# Nanobody substitutions against a bacterial DUF2958 domain

The site on this bacterial DUF2958 domain-containing protein poses a mixed chemical problem. Aromatic side chains on its strands lie among glutamates and flanking loops, so a binder must cover nonpolar surface while accommodating charges and backbone polar groups.

Target sequence: MAKLPALGSTSEIRDPIVQVKWFTPDSNWTWWVIEYDPESHIGYGLVHGLEQEFGTFYLDEVEEIRGSLGLPVERDLQFDPQPVSQVMNRA

Starting nanobody (VHH) sequence: QVQLVESGGGLVRTGGSLRLSCAASGSTSNIESFKWYRQAPGLQREWIATIFFNGKIDYASSVEGRFTGSRENEETVYLYLNNLEPEDTAVYYCEVFIRKTYKNYWGQGTQVTVSS

Folding the sequences together gives this model.
């Protein structure tokens, strides 16, 4: 995994960069990860599910999620880092 | 400390309009979004709209086309309620997510009552 910005490190940046995209291949949830702490496993970013919201999440809980076909969350290996404002319209 | 104050509620007739306000104060730098919810007696809170830092606004399908959000500045947003129906009667709440605390904060709510 590429090193991600630490929790809190982008707090003064109005439109921070999304570094990583995680998604459910068999449902419609997406985590647009901006910050991550490898010690606590807490991430911060934009989460799309029933609605879009900014928040924190535990990677351990995300990795245990299974969709309708029993598939785990996947990292989008084709995702290029970009400002969070550019992903907010994609759902 | 962070404080949210909703205002602008009141009693209106069916078909009427109101403008609700939400103002945040205190340690509020870099508010990512303002969220509007409502709660009628005996029901769970219903998400209505989210007003993001970049001006994007998401609406629940139940209010899309009738309600319009806007952002006055970094700490103040409005929700324009148009073509109100008795079913829109509820306490309307504002919520913010604050980057520095990684916490959500709620206001006290403002009552909207729509008479037939």
């Amino acid at each position: 995994m590429a090193k991600l910005p630490a929790l809190g490190s982008t707090s003064e940046i109005r439109d921070p960069i999304v570094q990583v995209k995680w998604f459910t291949p068999d449902s419609n949830w997406t985590w647009w990860v901006i910050e991550y702490d490898p010690e606590s496993h807490i991430g911060y970013g934009l989460v799309h599910g029933l609605e879009q919201e900014f928040g924190t999440f535990y990677l351990d809980e995300v990795e245990e999620i299974r969709g309708s076909l029993g598939l785990p969350v996947e990292r989008d290996l084709q995702f290029d880092p970009q400002p969070v404002s550019q992903v907010m319209n994609r759902a | 400390q962070v404080q949210l104050v909703e205002s602008g509620g009141g009693l209106v007739r069916t078909g009427g309009s109101l403008r609700l306000s939400c103002a945040a104060s205190g340690s509020t730098s870099n508010i990512e979004s303002f969220k509007w919810y409502r709660q009628a007696p005996g029901l769970q809170r219903e998400w209505i709209a989210t007003i993001f830092f970049n001006g994007k606004i998401d609406y629940a399908s139940s209010v899309e086309g009738r309600f319009t959000g806007s952002r006055e500045n970094e700490e103040t947003v409005y929700l324009y309620l148009n073509n109100l129906e008795p079913e829109d009667t509820a306490v309307y709440y504002c919520e913010v997510f604050i980057r520095k605390t990684y916490k959500n904060y709620w206001g006290q709510g403002t009552q909207v009552t729509v008479s037939s």

Residues are numbered sequentially along each chain, not by an antibody scheme. All structures and binding effects described here were computed, and none was measured. Each trial modified the best design so far and was compared with it.

## Trial 1: R99K

R99K, in CDR3, left predicted affinity about unchanged and was not kept. Lysine preserved the hydrogen bonds to target T10 but lost arginine's hydrogen bond to target Y44 and salt bridge with target E35, suggesting that neither was essential.

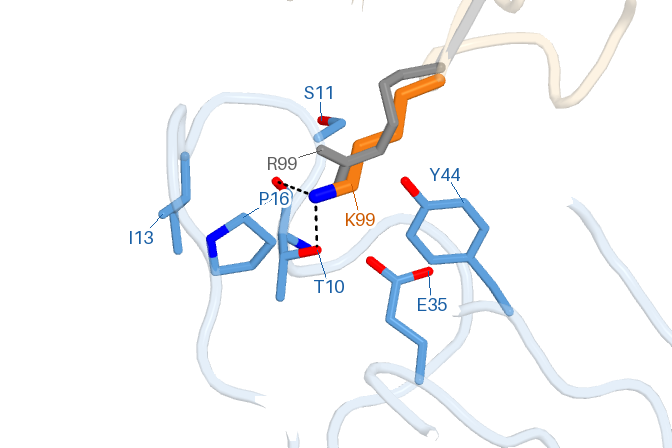
R99K near target T10, E35 and Y44, with the old side chain gray, the new one orange and target residues blue. Here and below, any dashes link polar atoms that lie close in one sampled model; the text counts only contacts that most of the models share.

## Trial 2: Y102W

Computed binding went down with Y102W, in CDR3. Tyrosine had lain against target G8, Y44 and T56 and hydrogen-bonded to target E35 and the G8 backbone. Tryptophan, bulkier and lacking the hydroxyl, could not be placed reliably and was dropped.

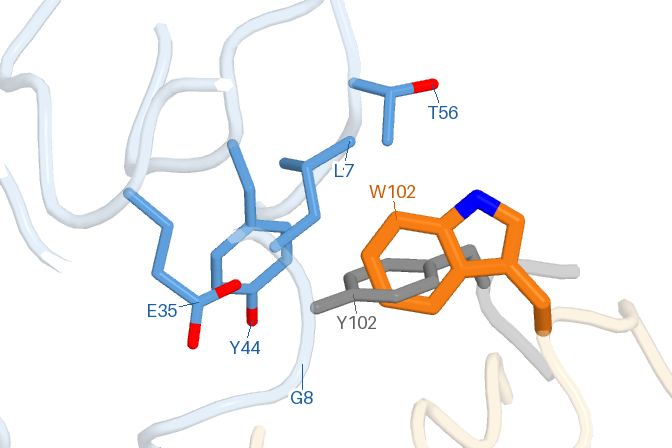
Y102W beside target G8, E35, Y44 and T56.

## Trial 3: F53W

The CDR2 substitution F53W made little difference to predicted affinity and was not adopted. The larger ring still touched target R14 and D15 and reached S85, but gave up target F54, V84 and M88 and a backbone hydrogen bond to R14.

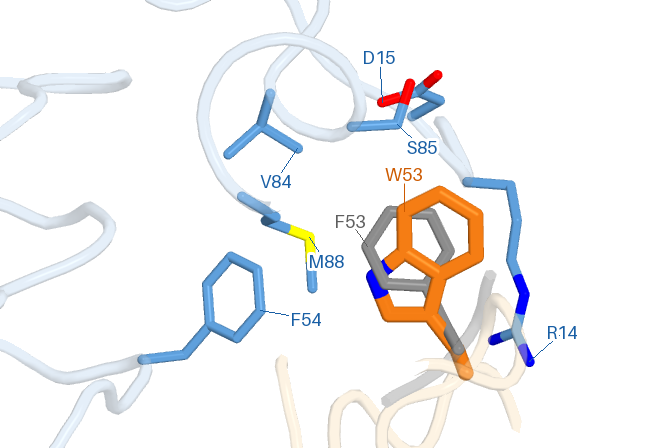
F53W among target R14, D15, V84, S85 and M88.

## Trial 4: N30I

With N30I, in CDR1, predicted affinity increased, and the substitution was carried forward. Asparagine's hydrogen bond to the target S11 backbone gave way to packing against target R14, whose aliphatic stem may suit a nonpolar neighbor. Binder D58 also gained a hydrogen bond to target Q52.

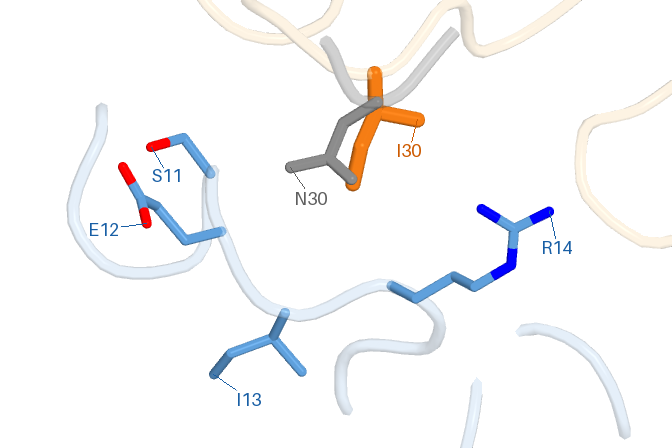
N30I beside target S11 and R14.

## Trial 5: E32F+D58N

E32F+D58N, spanning CDR1 and CDR2, sharply decreased predicted affinity and was discarded. Binder F32 traded a hydrogen bond to target Y44 for packing on target P16 and Y44, while binder N58 hydrogen-bonded to target E51 and the Q52 backbone. Binder F53 lost target R14 and D15. Neither substitution was tested alone.

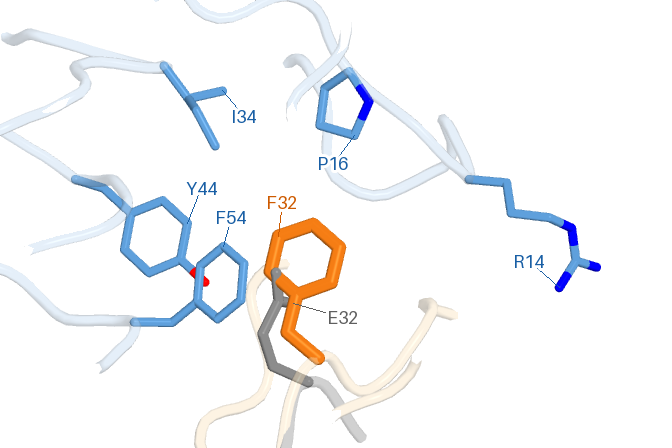
E32F near target P16, Y44 and F54.

## Trial 6: I30V

Computed binding went down after I30V, so isoleucine stayed. Valine, one carbon shorter, only grazed target S11, I13 and R14. The loss of firm packing on R14 may explain the decrease.

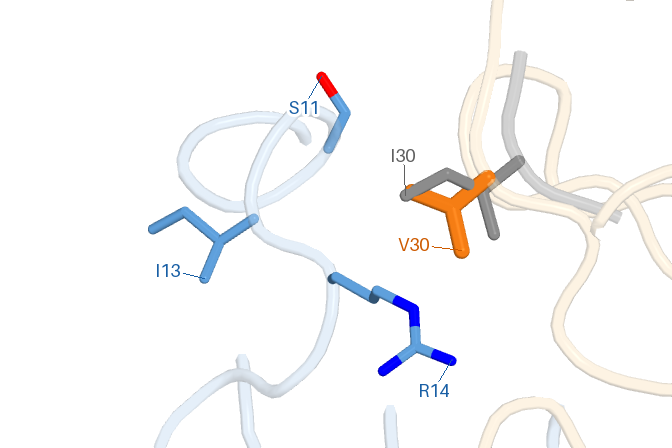
I30V near target S11, I13 and R14.

## Trial 7: S29I

S29I, in CDR1, decreased predicted affinity and was set aside. Neither residue touched the target steadily, so direct contacts do not explain the result. Elsewhere contacts shifted, including the loss of binder F97's packing on target F54.

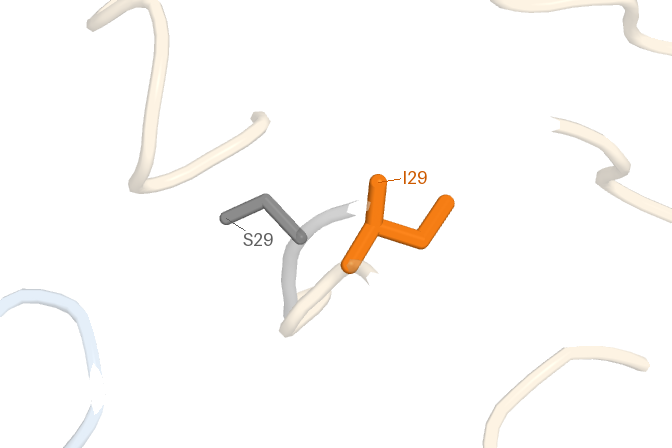
S29I, with no target residue close enough to be drawn.

## Trial 8: F53D

Predicted affinity was essentially the same with F53D, and phenylalanine was retained. Aspartate replaced the ring's broad contacts with a salt bridge to target R14, which may have offset the lost packing.

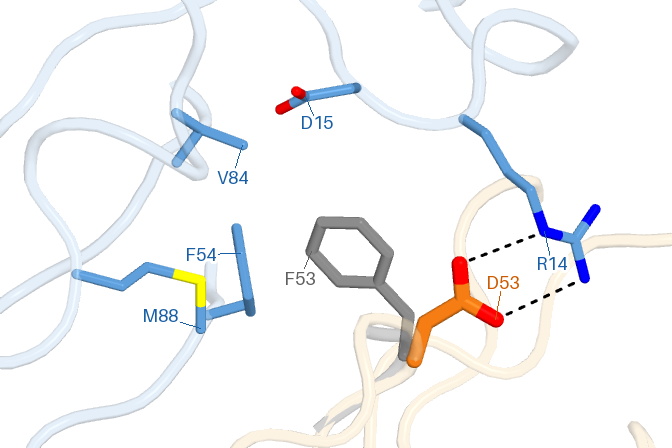
F53D beside target R14, D15 and M88.

## Trial 9: E32L+S33E

Computed binding went up with the CDR1 pair E32L+S33E, which joined N30I in the best design so far. Leucine gave up glutamate's hydrogen bond to target Y44 but nestled against target P16, Y44 and F54, a cluster of rings suited to a nonpolar side chain. Unlike the unengaged serine, binder E33 touched target E53 and F54 and hydrogen-bonded to the F54 backbone. Binder I30 also formed a backbone-to-backbone hydrogen bond with target S11. The gain could not be assigned to either substitution alone.

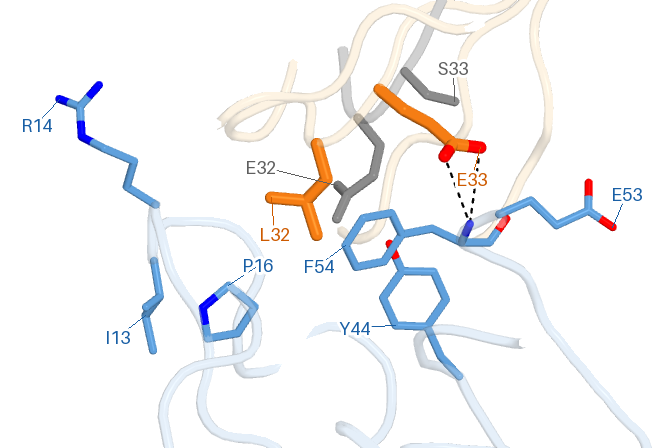
E32L+S33E near target P16, Y44, E53 and F54.

## Trial 10: S29I

In this background, S29I decreased predicted affinity greatly and was again rejected. Serine now rested against target S11, whereas isoleucine made no steady contact, and binder I30 lost its backbone bond to S11. Both trials at this position would fit an effect on loop shape.

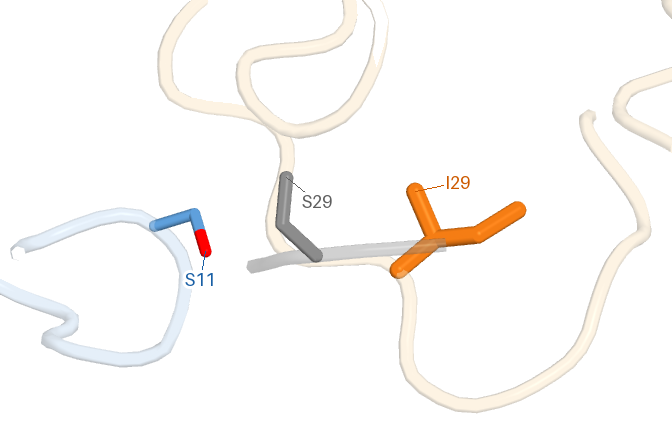
S29I beside target S11.

## Trial 11: L32I

L32I sent computed binding far down, and leucine remained. Isoleucine kept target F54 but lost P16 and Y44, and the backbone bond from binder I30 to target S11 disappeared. Because the residues are isomers, the position of the branch probably mattered.

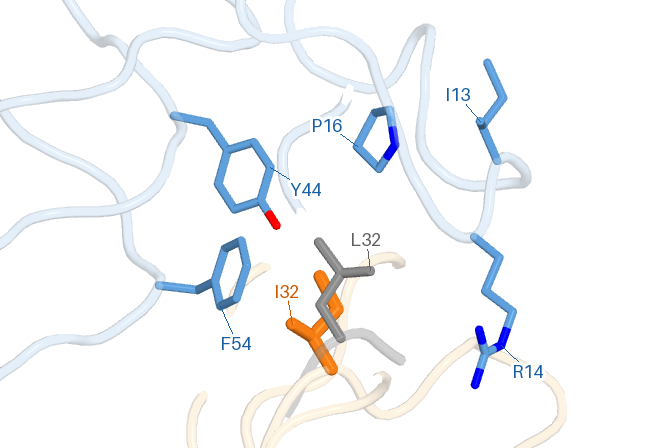
L32I among target P16, Y44 and F54.

## Trial 12: F53L+Y102N

A large decrease in predicted affinity followed F53L+Y102N, which was discarded. Neither new residue had a dependable modelled position. The pair removed the ring contacting target F54, V84 and M88 and the one contacting target L7, G8, Y44 and T56. Earlier tolerance at binder position 53 points tentatively to Y102N.

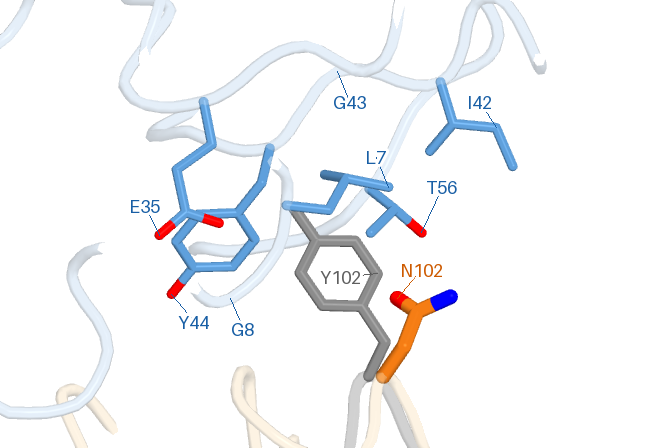
Y102N near target L7, G8, E35, Y44 and T56.

## Trial 13: I30A

I30A increased predicted affinity and entered the best design so far. Alanine shed contacts with target E12 and I13 but kept the packing on R14 and the backbone bond to S11. The contacts do not explain the gain, and since valine had fared worse than isoleucine in an earlier background, smaller was not simply better.

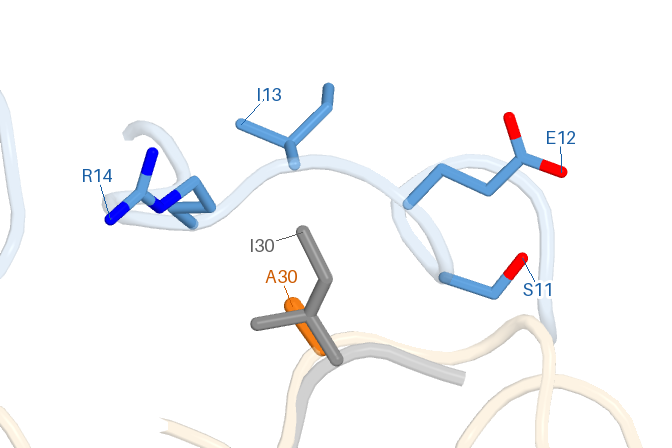
I30A beside target S11, E12, I13 and R14.

## Trial 14: L32S

With L32S, computed binding went down steeply, and the substitution was dropped. Serine hydrogen-bonded to target Y44 and still touched F54, but no longer packed against P16 or Y44. A polar bond apparently could not replace leucine's fit.

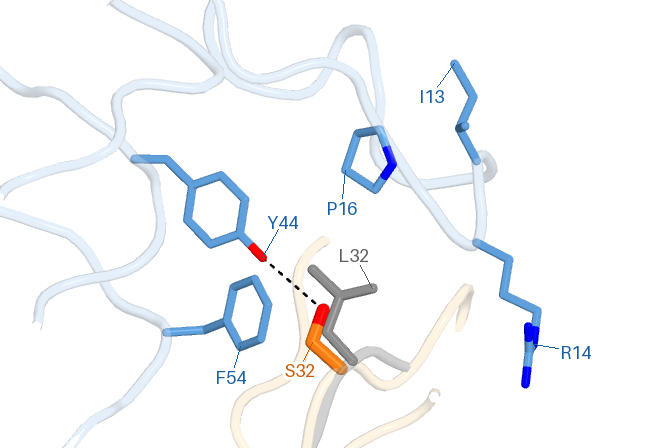
L32S near target P16, Y44 and F54.

## Trial 15: R99H

Predicted affinity decreased markedly with R99H, so arginine stayed. Histidine hydrogen-bonded to target E35 and the S11 backbone, but lost arginine's bonds to target T10 and the I13 backbone. Binder L32 also lost target Y44. Given the tolerance of lysine, a long cation that bonds to T10 seemed preferred.

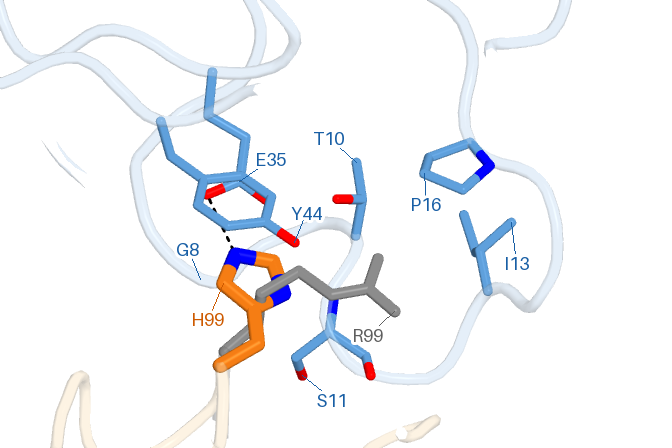
R99H among target T10, S11, I13, E35 and Y44.

## Trial 16: E33Q+N54I

E33Q+N54I left computed binding roughly level and was not kept. Glutamine reproduced glutamate's packing and hydrogen bond at target F54, suggesting that the charge was dispensable. In CDR2, binder I54 kept target M88 and exchanged a hydrogen bond to the target N89 backbone for contact with S85. Opposing effects could not be excluded.

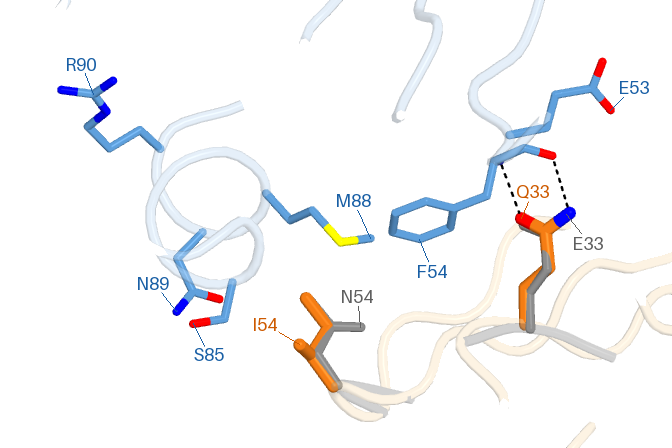
E33Q+N54I near target F54, S85, M88 and N89.

## Trial 17: A30I+E33Y

A30I+E33Y decreased predicted affinity substantially and was rejected. Alanine had engaged target S11 and R14, and glutamate target F54, but neither replacement could be positioned with confidence. The first substitution undid an earlier gain, so tyrosine's share of the loss remained unknown.

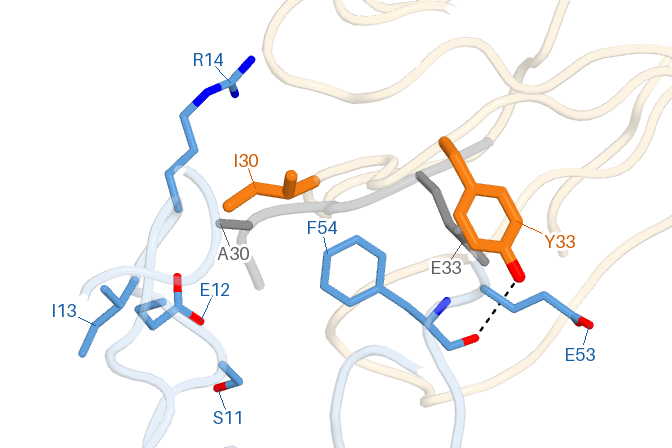
A30I+E33Y near target S11, R14, E53 and F54.

## Trial 18: L32Y

Computed binding went far down with L32Y, and leucine was retained. No reliable arrangement emerged for tyrosine, which may have been too large for the space among target P16, Y44 and F54.

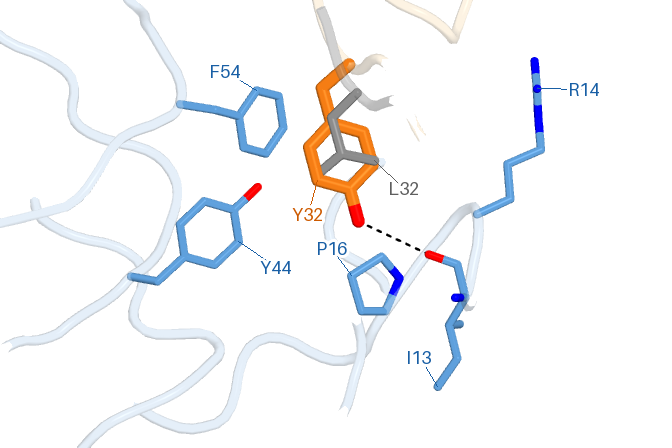
L32Y beside target P16, Y44 and F54.

## The resulting design: N30A+E32L+S33E

The best design overall came from trial 13. Its predicted affinity was far higher than that of the starting nanobody, and its interface was modelled with confidence.

Final sequence: QVQLVESGGGLVRTGGSLRLSCAASGSTSAILEFKWYRQAPGLQREWIATIFFNGKIDYASSVEGRFTGSRENEETVYLYLNNLEPEDTAVYYCEVFIRKTYKNYWGQGTQVTVSS

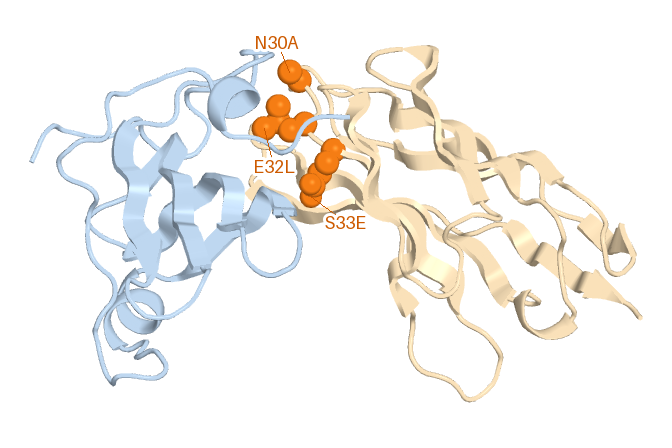
The whole final complex, with the target pale blue, the binder pale orange and side chains differing from the start as orange spheres.

## What this target wants from a binder

The predictions favored close-fitting coverage of target P16, Y44 and F54, with leucine at binder position 32. Isoleucine, serine and tyrosine there all greatly lowered computed binding. Beside it, glutamate at binder position 33 bonded to the target F54 backbone, and glutamine appeared able to do likewise.

Along the target loop from T10 to R14, the predictions favored serine at binder position 29, alanine at 30 with its backbone bonded to target S11, and a long cation at 99. Tyrosine was preferred at binder position 102, where it combined ring packing with a hydrogen bond to target E35. Binder position 53 was more permissive, accepting tryptophan or aspartate. Binder F52 and F97 added aromatic packing, and binder K35 and E74 formed salt bridges with target E53 and R14 respectively, although these four were never varied.

Beyond replacing binder L32, the predictions argued against isoleucine at binder position 29, valine at 30, histidine at 99 and tryptophan at 102.